# Designing a minibinder against a Natrinema dehydrogenase

The surface this binder covers on a dehydrogenase from Natrinema consists of an exposed strand, the helix beside it and nearby loops. The 66-residue minibinder pairs its second strand with the target's strand and lays its own helix alongside.

Target sequence: MTIIARFEVIPVHDGSLSEDIAQAIDALDEFDISYKMTATDTVIEANDVDEVFEAIQAAHNAVEADRIITSVEVDDQGSDQHAEDRVKSVASVLGRDPEKNM

Starting binder: SDAEEEEVIVTATIVGNRLRMTIEHDRKDKDDDDEKKKKRTFKVQAEDTDKSERFDKAAKKIALNL

Predicted starting complex, target first:
Amino acid sequence: MTIIARFEVIPVHDGSLSEDIAQAIDALDEFDISYKMTATDTVIEANDVDEVFEAIQAAHNAVEADRIITSVEVDDQGSDQHAEDRVKSVASVLGRDPEKNM
Amino acid sequence: SDAEEEEVIVTATIVGNRLRMTIEHDRKDKDDDDEKKKKRTFKVQAEDTDKSERFDKAAKKIALNL
């Protein structure tokens, strides 16, 4: 059964966050998950919800900031549908790719 | 005293098969380790489902282990 999640680790400080976020992403590699970072969050696909939470915990803990805000959404619908299949399903109904280039 | 506490606030909303969770974590950067005062607050708003119980357990585990 496929779990689809997204998360974001937000270190709260001035300046660039890229080094902190890279540490969070690096921490994900030891877990049995697939992930892809977007401009706003990181999407996770996994077969075990406990693995998802453990990976996000590791990402959060990898960041060495005085204040961190981490947001998480988990969707566990009990299907084998992958994240890409969700997008393809919408594209099929829409009759086009669900994107617009400006 | 308040400035010395490490605080973790976990807020979760569970509706059906979906969880939304926010972790607000104030860390203490310190060399001298007095360190056992972690204030942890866990707030859950959930519908009563099978997955609600599993999500609640997982969210609490994160809050305890940060």
């Amino acid at each position: 059964m496929t779990i689809i999640a997204r998360f974001e680790v937000i270190p709260v400080h001035d300046g660039s966050l890229s080094e902190d976020i890279a540490q969070a992403i690096d921490a994900l590699d030891e877990f049995d998950i697939s992930y892809k970072m977007t401009a706003t969050d990181t999407v996770i696909e996994a077969n075990d919800v406990d693995e998802v939470f453990e990976a996000i915990q590791a990402a959060h803990n990898a960041v060495e900031a005085d204040r961190i805000i981490t947001s998480v959404e988990v969707d566990d619908q009990g299907s084998d549908q992958h994240a890409e299949d969700r997008v393809k399903s919408v594209a099929s109904v829409l009759g086009r790719d669900p994107e617009k280039n400006m | 005293s308040d400035a010395e506490e490490e605080e973790v606030i976990v807020t979760a909303t569970i509706v059906g098969n979906r969880l939304r969770m926010t972790i607000e974590h104030d860390r203490k950067d310190k060399d001298d380790d007095d360190e056992k005062k972690k204030k942890r607050t866990f707030k859950v708003q959930a519908e009563d489902t099978d997955k609600s119980e599993r999500f609640d357990k997982a969210a609490k585990k994160i809050a305890l282990n940060l």

Nothing here was measured: all structures and outcomes are computed predictions. Each round makes substitutions in the binder and is compared with the reference, the best design so far.

## 1. What do L19W and I62P do?

They are predicted to weaken binding greatly. In the starting design, L19 on the pairing strand touches target F53 and V74, and helical I62 also rests on F53. The variant cannot be placed reliably on the target. Tryptophan may crowd the site, or proline may break the helix.

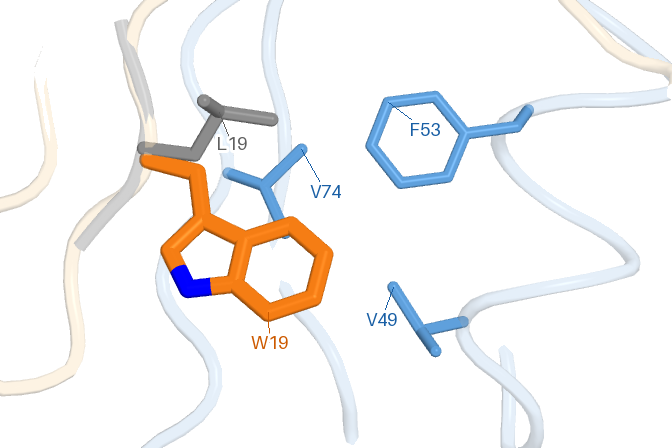
L19W near target V49, F53 and V74, with the old side chain gray, the new one orange and target residues blue. Only one of the repeated predictions is pictured each time, with dashes for its possible hydrogen bonds; the discussion ignores those that don't recur across predictions.

## 2. How do F55Y and L66E fare?

Predicted binding is weaker. In the binder's helix, Y55 hydrogen-bonds to target D76 and reaches V49, but loses the phenylalanine's contact with V74. At the tail, glutamate gives up the leucine's packing against target H60. Both changes trade nonpolar contact for polar groups, a plausible cost.

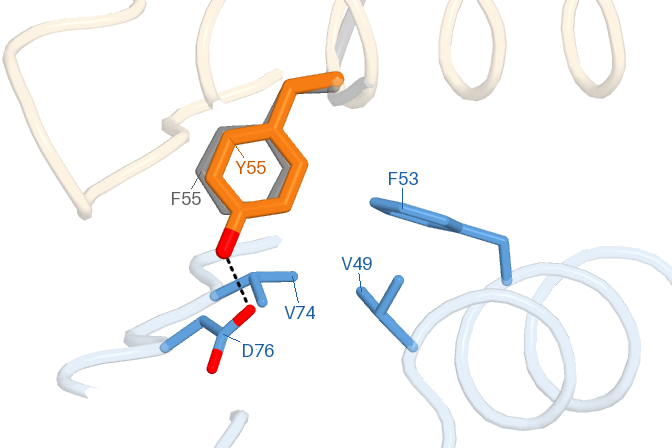
F55Y with target V49, F53, V74 and D76.

## 3. What follows from L19M and E24R?

Predicted binding is about the same, so the reference stays. M19 keeps the backbone hydrogen bond to target V74 and still reaches F53. Farther along the strand, R24 loses the salt bridge to target R67, which suggests that this bridge is dispensable.

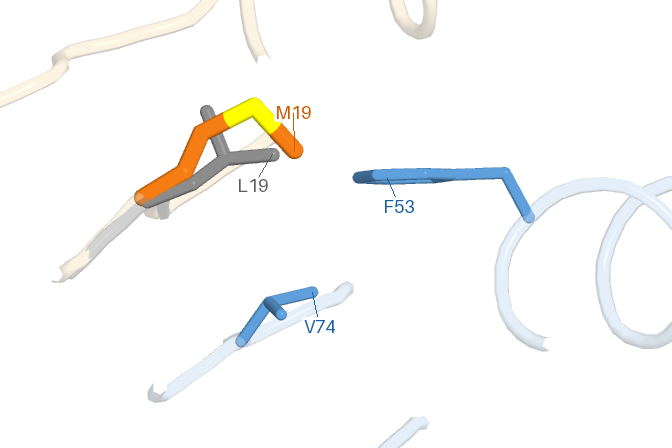
L19M beside target F53 and V74.

## 4. What about L19T with L66M?

The pair is computed to be unfavorable. T19 maintains backbone pairing but no longer packs against target F53 or V74, while M66 retains target H60 and adds Q57. The short, polar threonine is the likelier cause.

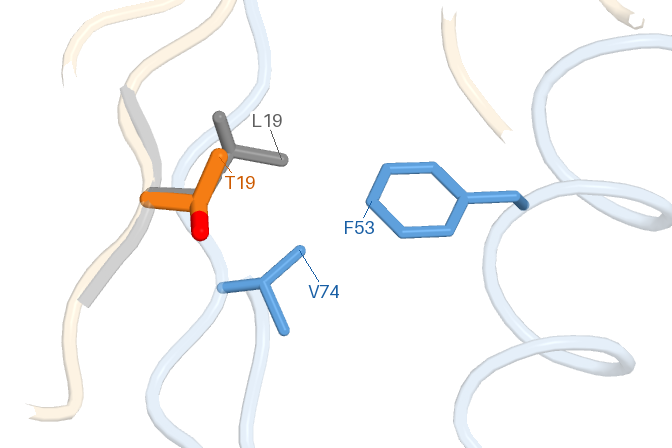
L19T with target F53 and V74.

## 5. Where do K61H and L66D lead?

They lead to weaker predicted binding. Histidine drops the salt bridge from the binder's helix to target E54, and aspartate at the tail leaves target H60. Either loss could be responsible.

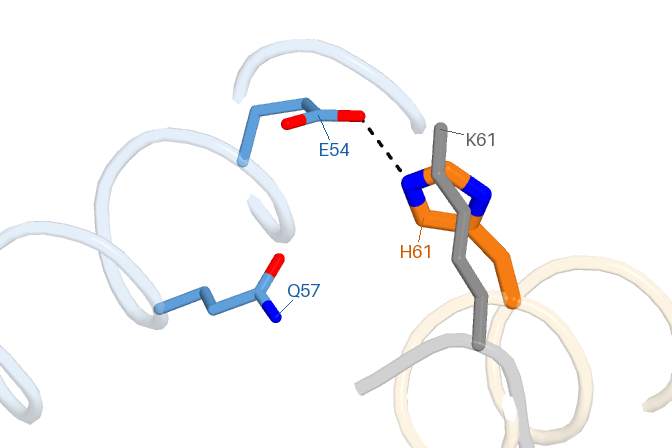
K61H near target E54 and Q57.

## 6. What is the effect of N17V and L19V?

Together they are predicted to weaken binding. In the loop before the strand, V17 preserves the asparagine's contacts with target D76 and Q77. V19, like threonine, loses the packing against target F53 and V74. Being hydrophobic seems insufficient here without the length of leucine or methionine.

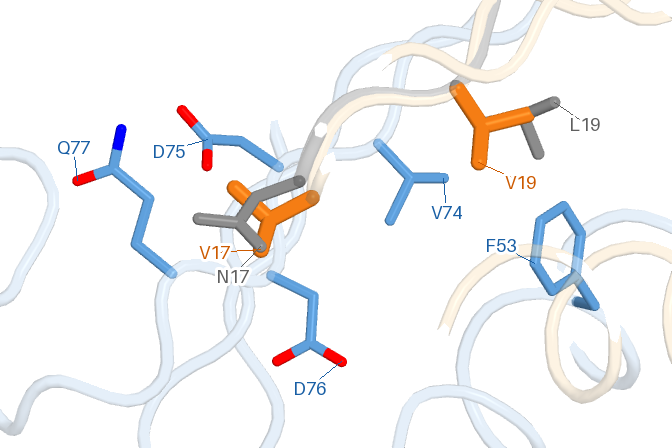
N17V and L19V with target F53, V74, D75, D76 and Q77.

## 7. What happens with L19V and H25Y?

Predicted binding is much weaker. H25, near the strand's end, normally stacks against target H60 and hydrogen-bonds to it; the variant has no trustworthy placement. Since L19V did less harm in round 6, the larger tyrosine probably adds to the damage.

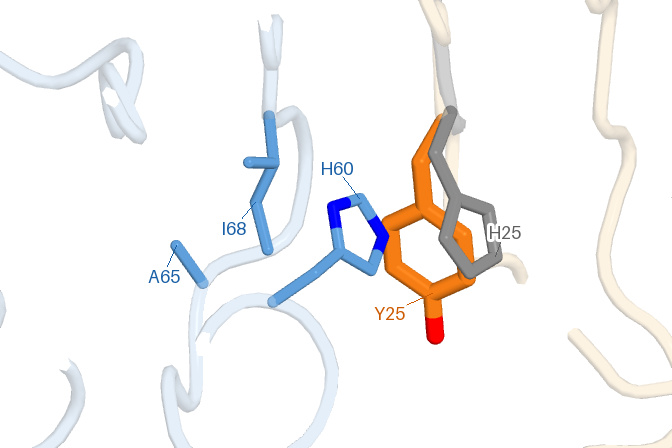
H25Y beside target H60, A65 and I68.

## 8. How do A58L and I62F compare?

They are predicted to strengthen binding, and this design becomes the reference. Both helix positions previously packed only against target F53. Now L58 also reaches target V49, and F62 spreads across F53, I56 and Q57. The larger side chains appear to cover this mostly hydrophobic face more fully.

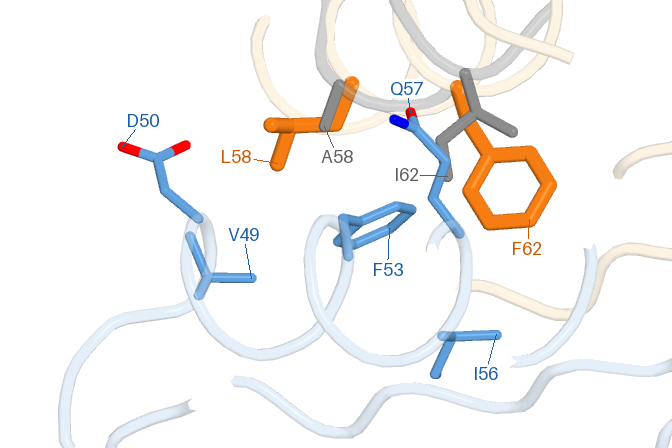
I62F and A58L with target V49, D50, F53, I56 and Q57.

## 9. What comes of D26K and L58Y?

This combination is computed to be unfavorable. At the strand's end, K26 replaces a salt bridge to target R67 with neighboring positive charges. Y58 gains a hydrogen bond to target D50, but binder F62 loses contact with target F53. Repulsion and crowding are both plausible.

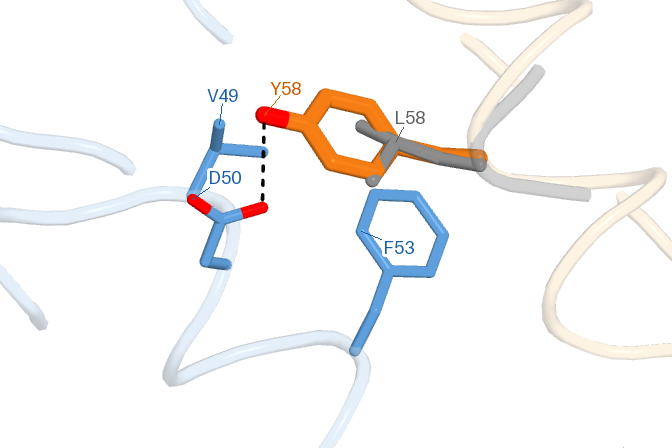
L58Y near target V49, D50 and F53.

## 10. What do R20A and E24Q change?

Predicted binding hardly moves, and the reference is retained. On the strand, A20 gives up packing against target E73, and Q24 forfeits the salt bridge to target R67. Neither original side chain seems essential.

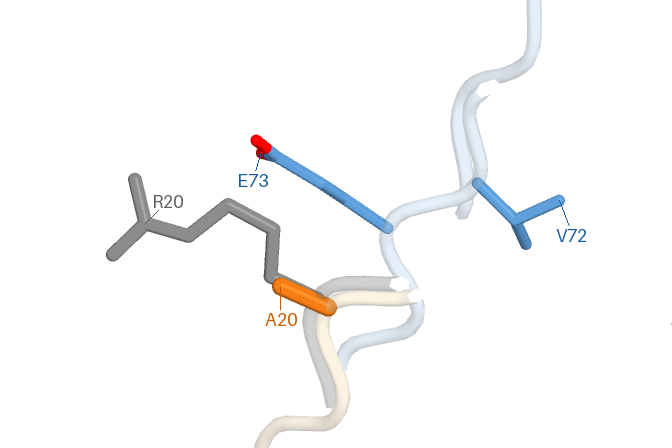
R20A with target V72 and E73.

## 11. How does the binder respond to F62Q and N65H?

Its predicted binding is far weaker. Q62 keeps target F53 but loses I56 and Q57. At the helix's end, H65 exchanges the asparagine's contacts with target Q57 and N61 for a backbone hydrogen bond to Q57. Losing the broad nonpolar ring is the likely main cost.

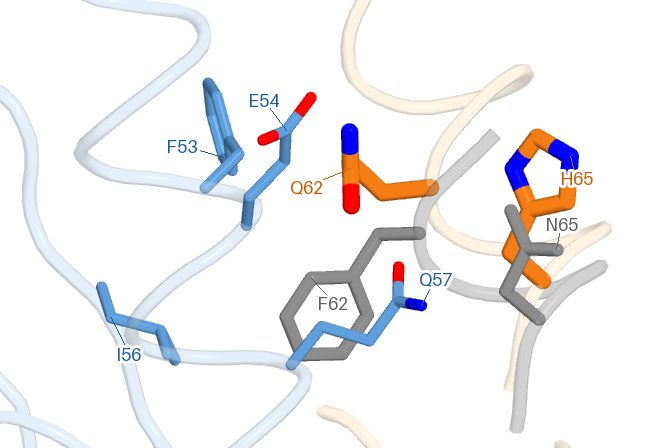
F62Q and N65H with target F53, E54, I56 and Q57.

## 12. What results from D56F and L58A?

Predicted binding is essentially unchanged, leaving the reference in place. Binder position 56, in the helix, makes no lasting target contact with either residue. A58 loses target V49, which binder F55 picks up. This hints that I62F supplied most of round 8's gain.

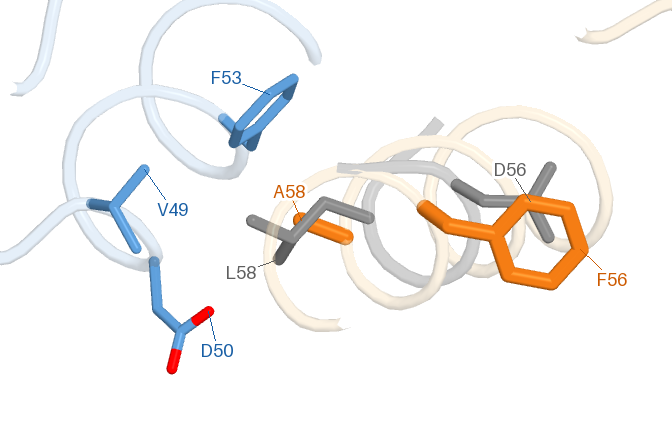
L58A and D56F with target V49, D50 and F53.

## 13. What do K51R and F62H bring?

They are computed to be strongly unfavorable. In a binder loop, K51 forms a salt bridge and hydrogen bond with target D76; arginine sustains neither despite its like charge. H62 hydrogen-bonds to target D50 but leaves I56 and Q57. As with glutamine, a polar side chain seems a poor match there.

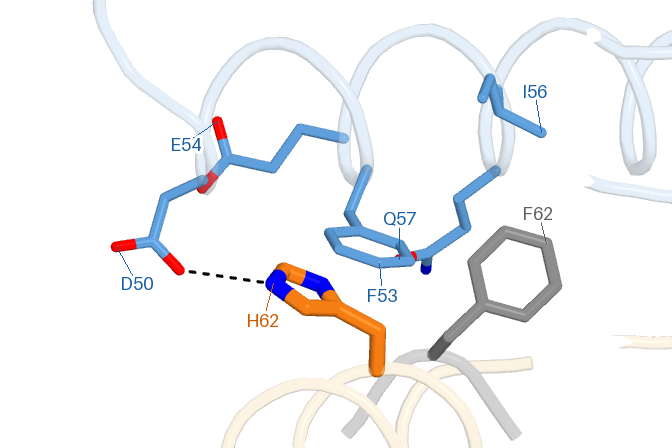
F62H with target D50, F53, E54, I56 and Q57.

## 14. How do R20L and K51V turn out?

They are predicted to weaken binding. L20 still lies against target E73, whereas V51 loses target D76. Since position 20 tolerated alanine, the missing lysine is the more probable explanation.

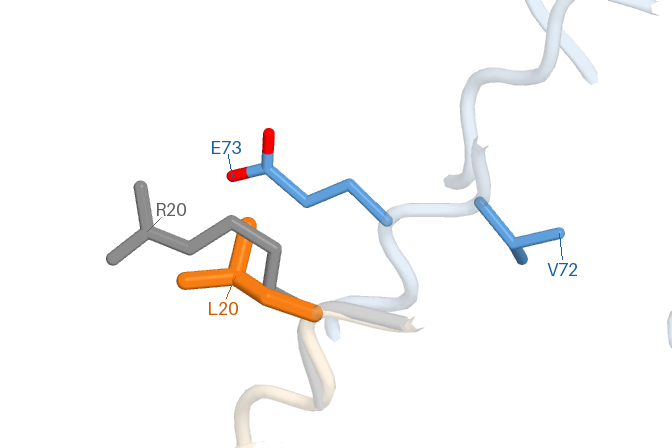
R20L beside target V72 and E73.

## 15. What happens with R18Y and E24Y?

Predicted binding is weaker. At the strand's start, Y18 packs against target D75 but cannot form the arginine's salt bridge. Y24 trades target R67 for I69. Earlier tolerance at position 24 points toward the loss of R18, though tyrosine at 24 could also contribute.

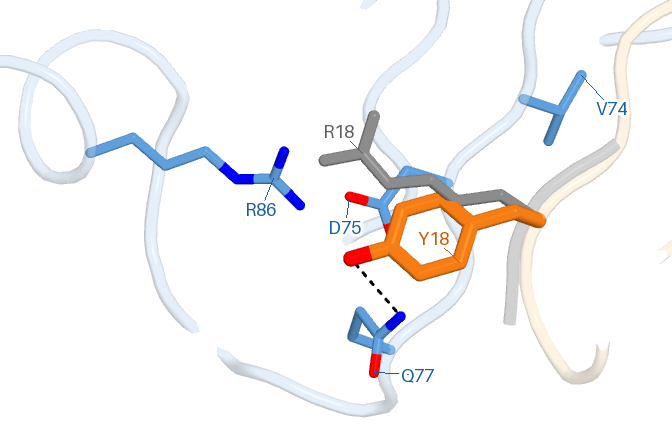
R18Y with target V74, D75, Q77 and R86.

## 16. What is the effect of E24N and A59D?

The pair is predicted to weaken binding sharply. N24 keeps a hydrogen bond to target R67. In the helix, A59 only grazed target F53, and D59 has no stable target contact. These small changes do not explain the drop; a charge beside the hydrophobic patch may disturb the binder's packing.

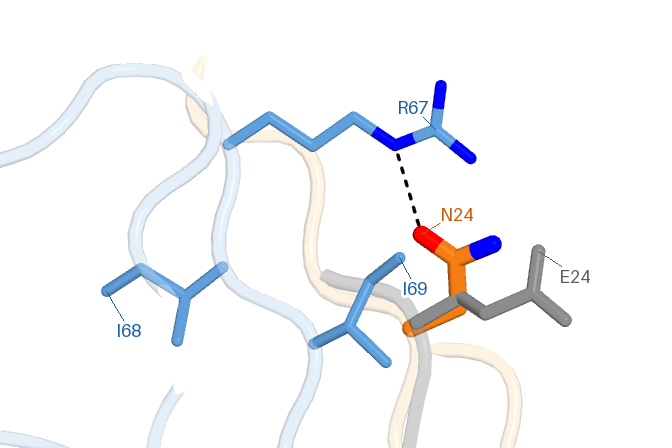
E24N near target R67, I68 and I69.

## 17. How do R18N and L58F fare?

They are computed to be unfavorable. N18 exchanges the salt bridge to target D75 for a hydrogen bond to E73. F58 reaches target D50, but binder F62 loses target F53, just as with Y58. An aromatic ring at 58 may compete with F62 for room.

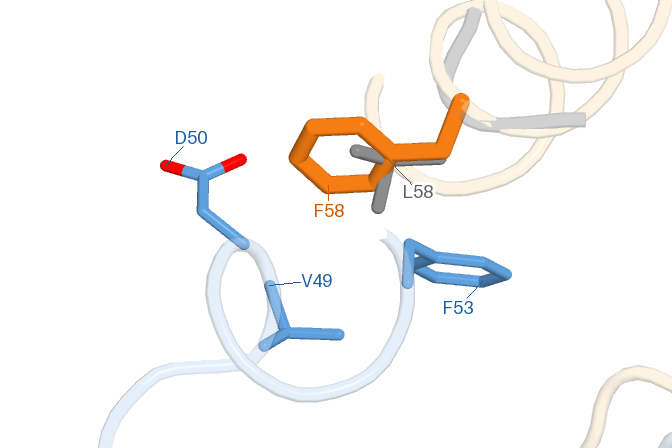
L58F with target V49, D50 and F53.

## 18. Where do D29K and A59I lead?

Predicted binding is stronger, and this design becomes the reference. Loop position 29 stays clear of the target, and I59 merely brushes target F53, so direct contacts do not explain the gain. Elsewhere, binder L19 regains target V74 and L58 adds target D50. Isoleucine may steady the helix, or lysine may suit this acidic target.

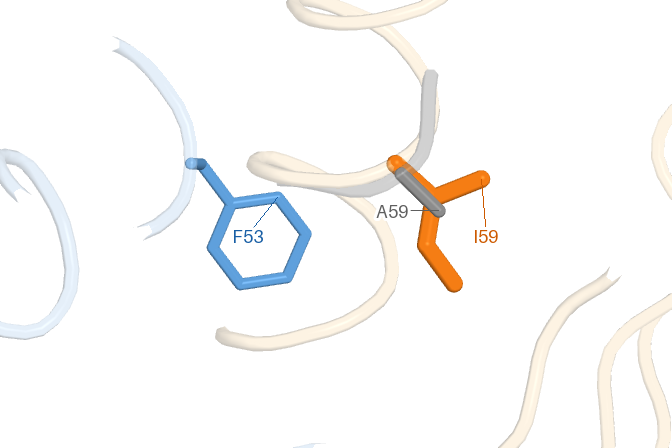
A59I beside target F53.

## What this target wants from a binder

The best design comes from round 18. It carries D29K, A58L, A59I and I62F, and its interface is confidently modelled, with much stronger predicted binding than the start.

Final binder: SDAEEEEVIVTATIVGNRLRMTIEHDRKKKDDDDEKKKKRTFKVQAEDTDKSERFDKLIKKFALNL

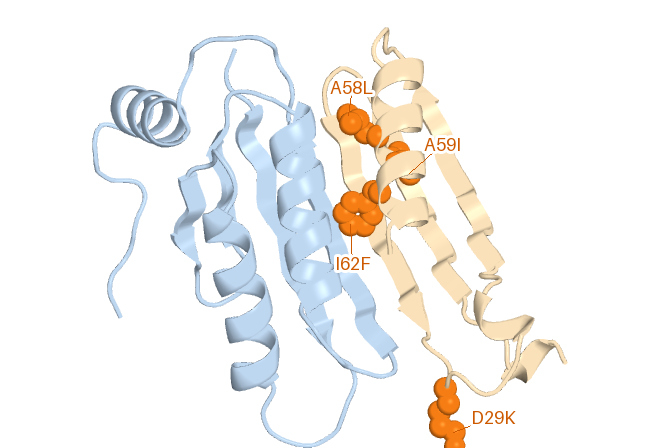
The final complex, with the target pale blue, the binder pale orange and side chains that differ from the start as orange spheres.

Because substitutions came in pairs, individual preferences are inferences. The predictions favor a strand paired along the target's edge from D66 to D76, with hydrophobic cover around target F53. That means leucine or methionine at binder position 19, phenylalanine at 55 and 62, leucine or alanine at 58, and isoleucine at 59. Binder M21 also lies on this patch but was never varied.

Around that core, the predictions favor keeping binder H25 and L66 against target H60, and matching charges: binder R18 near target E73 and D75, D26 with R67, K51 with D76, and K61 with E54. Binder positions 20 and 24 look more forgiving.

The predictions disfavor designs with short side chains at binder position 19, tyrosine at 25, aromatic rings at 58, acids at 59 or 66, and proline or polar residues at 62.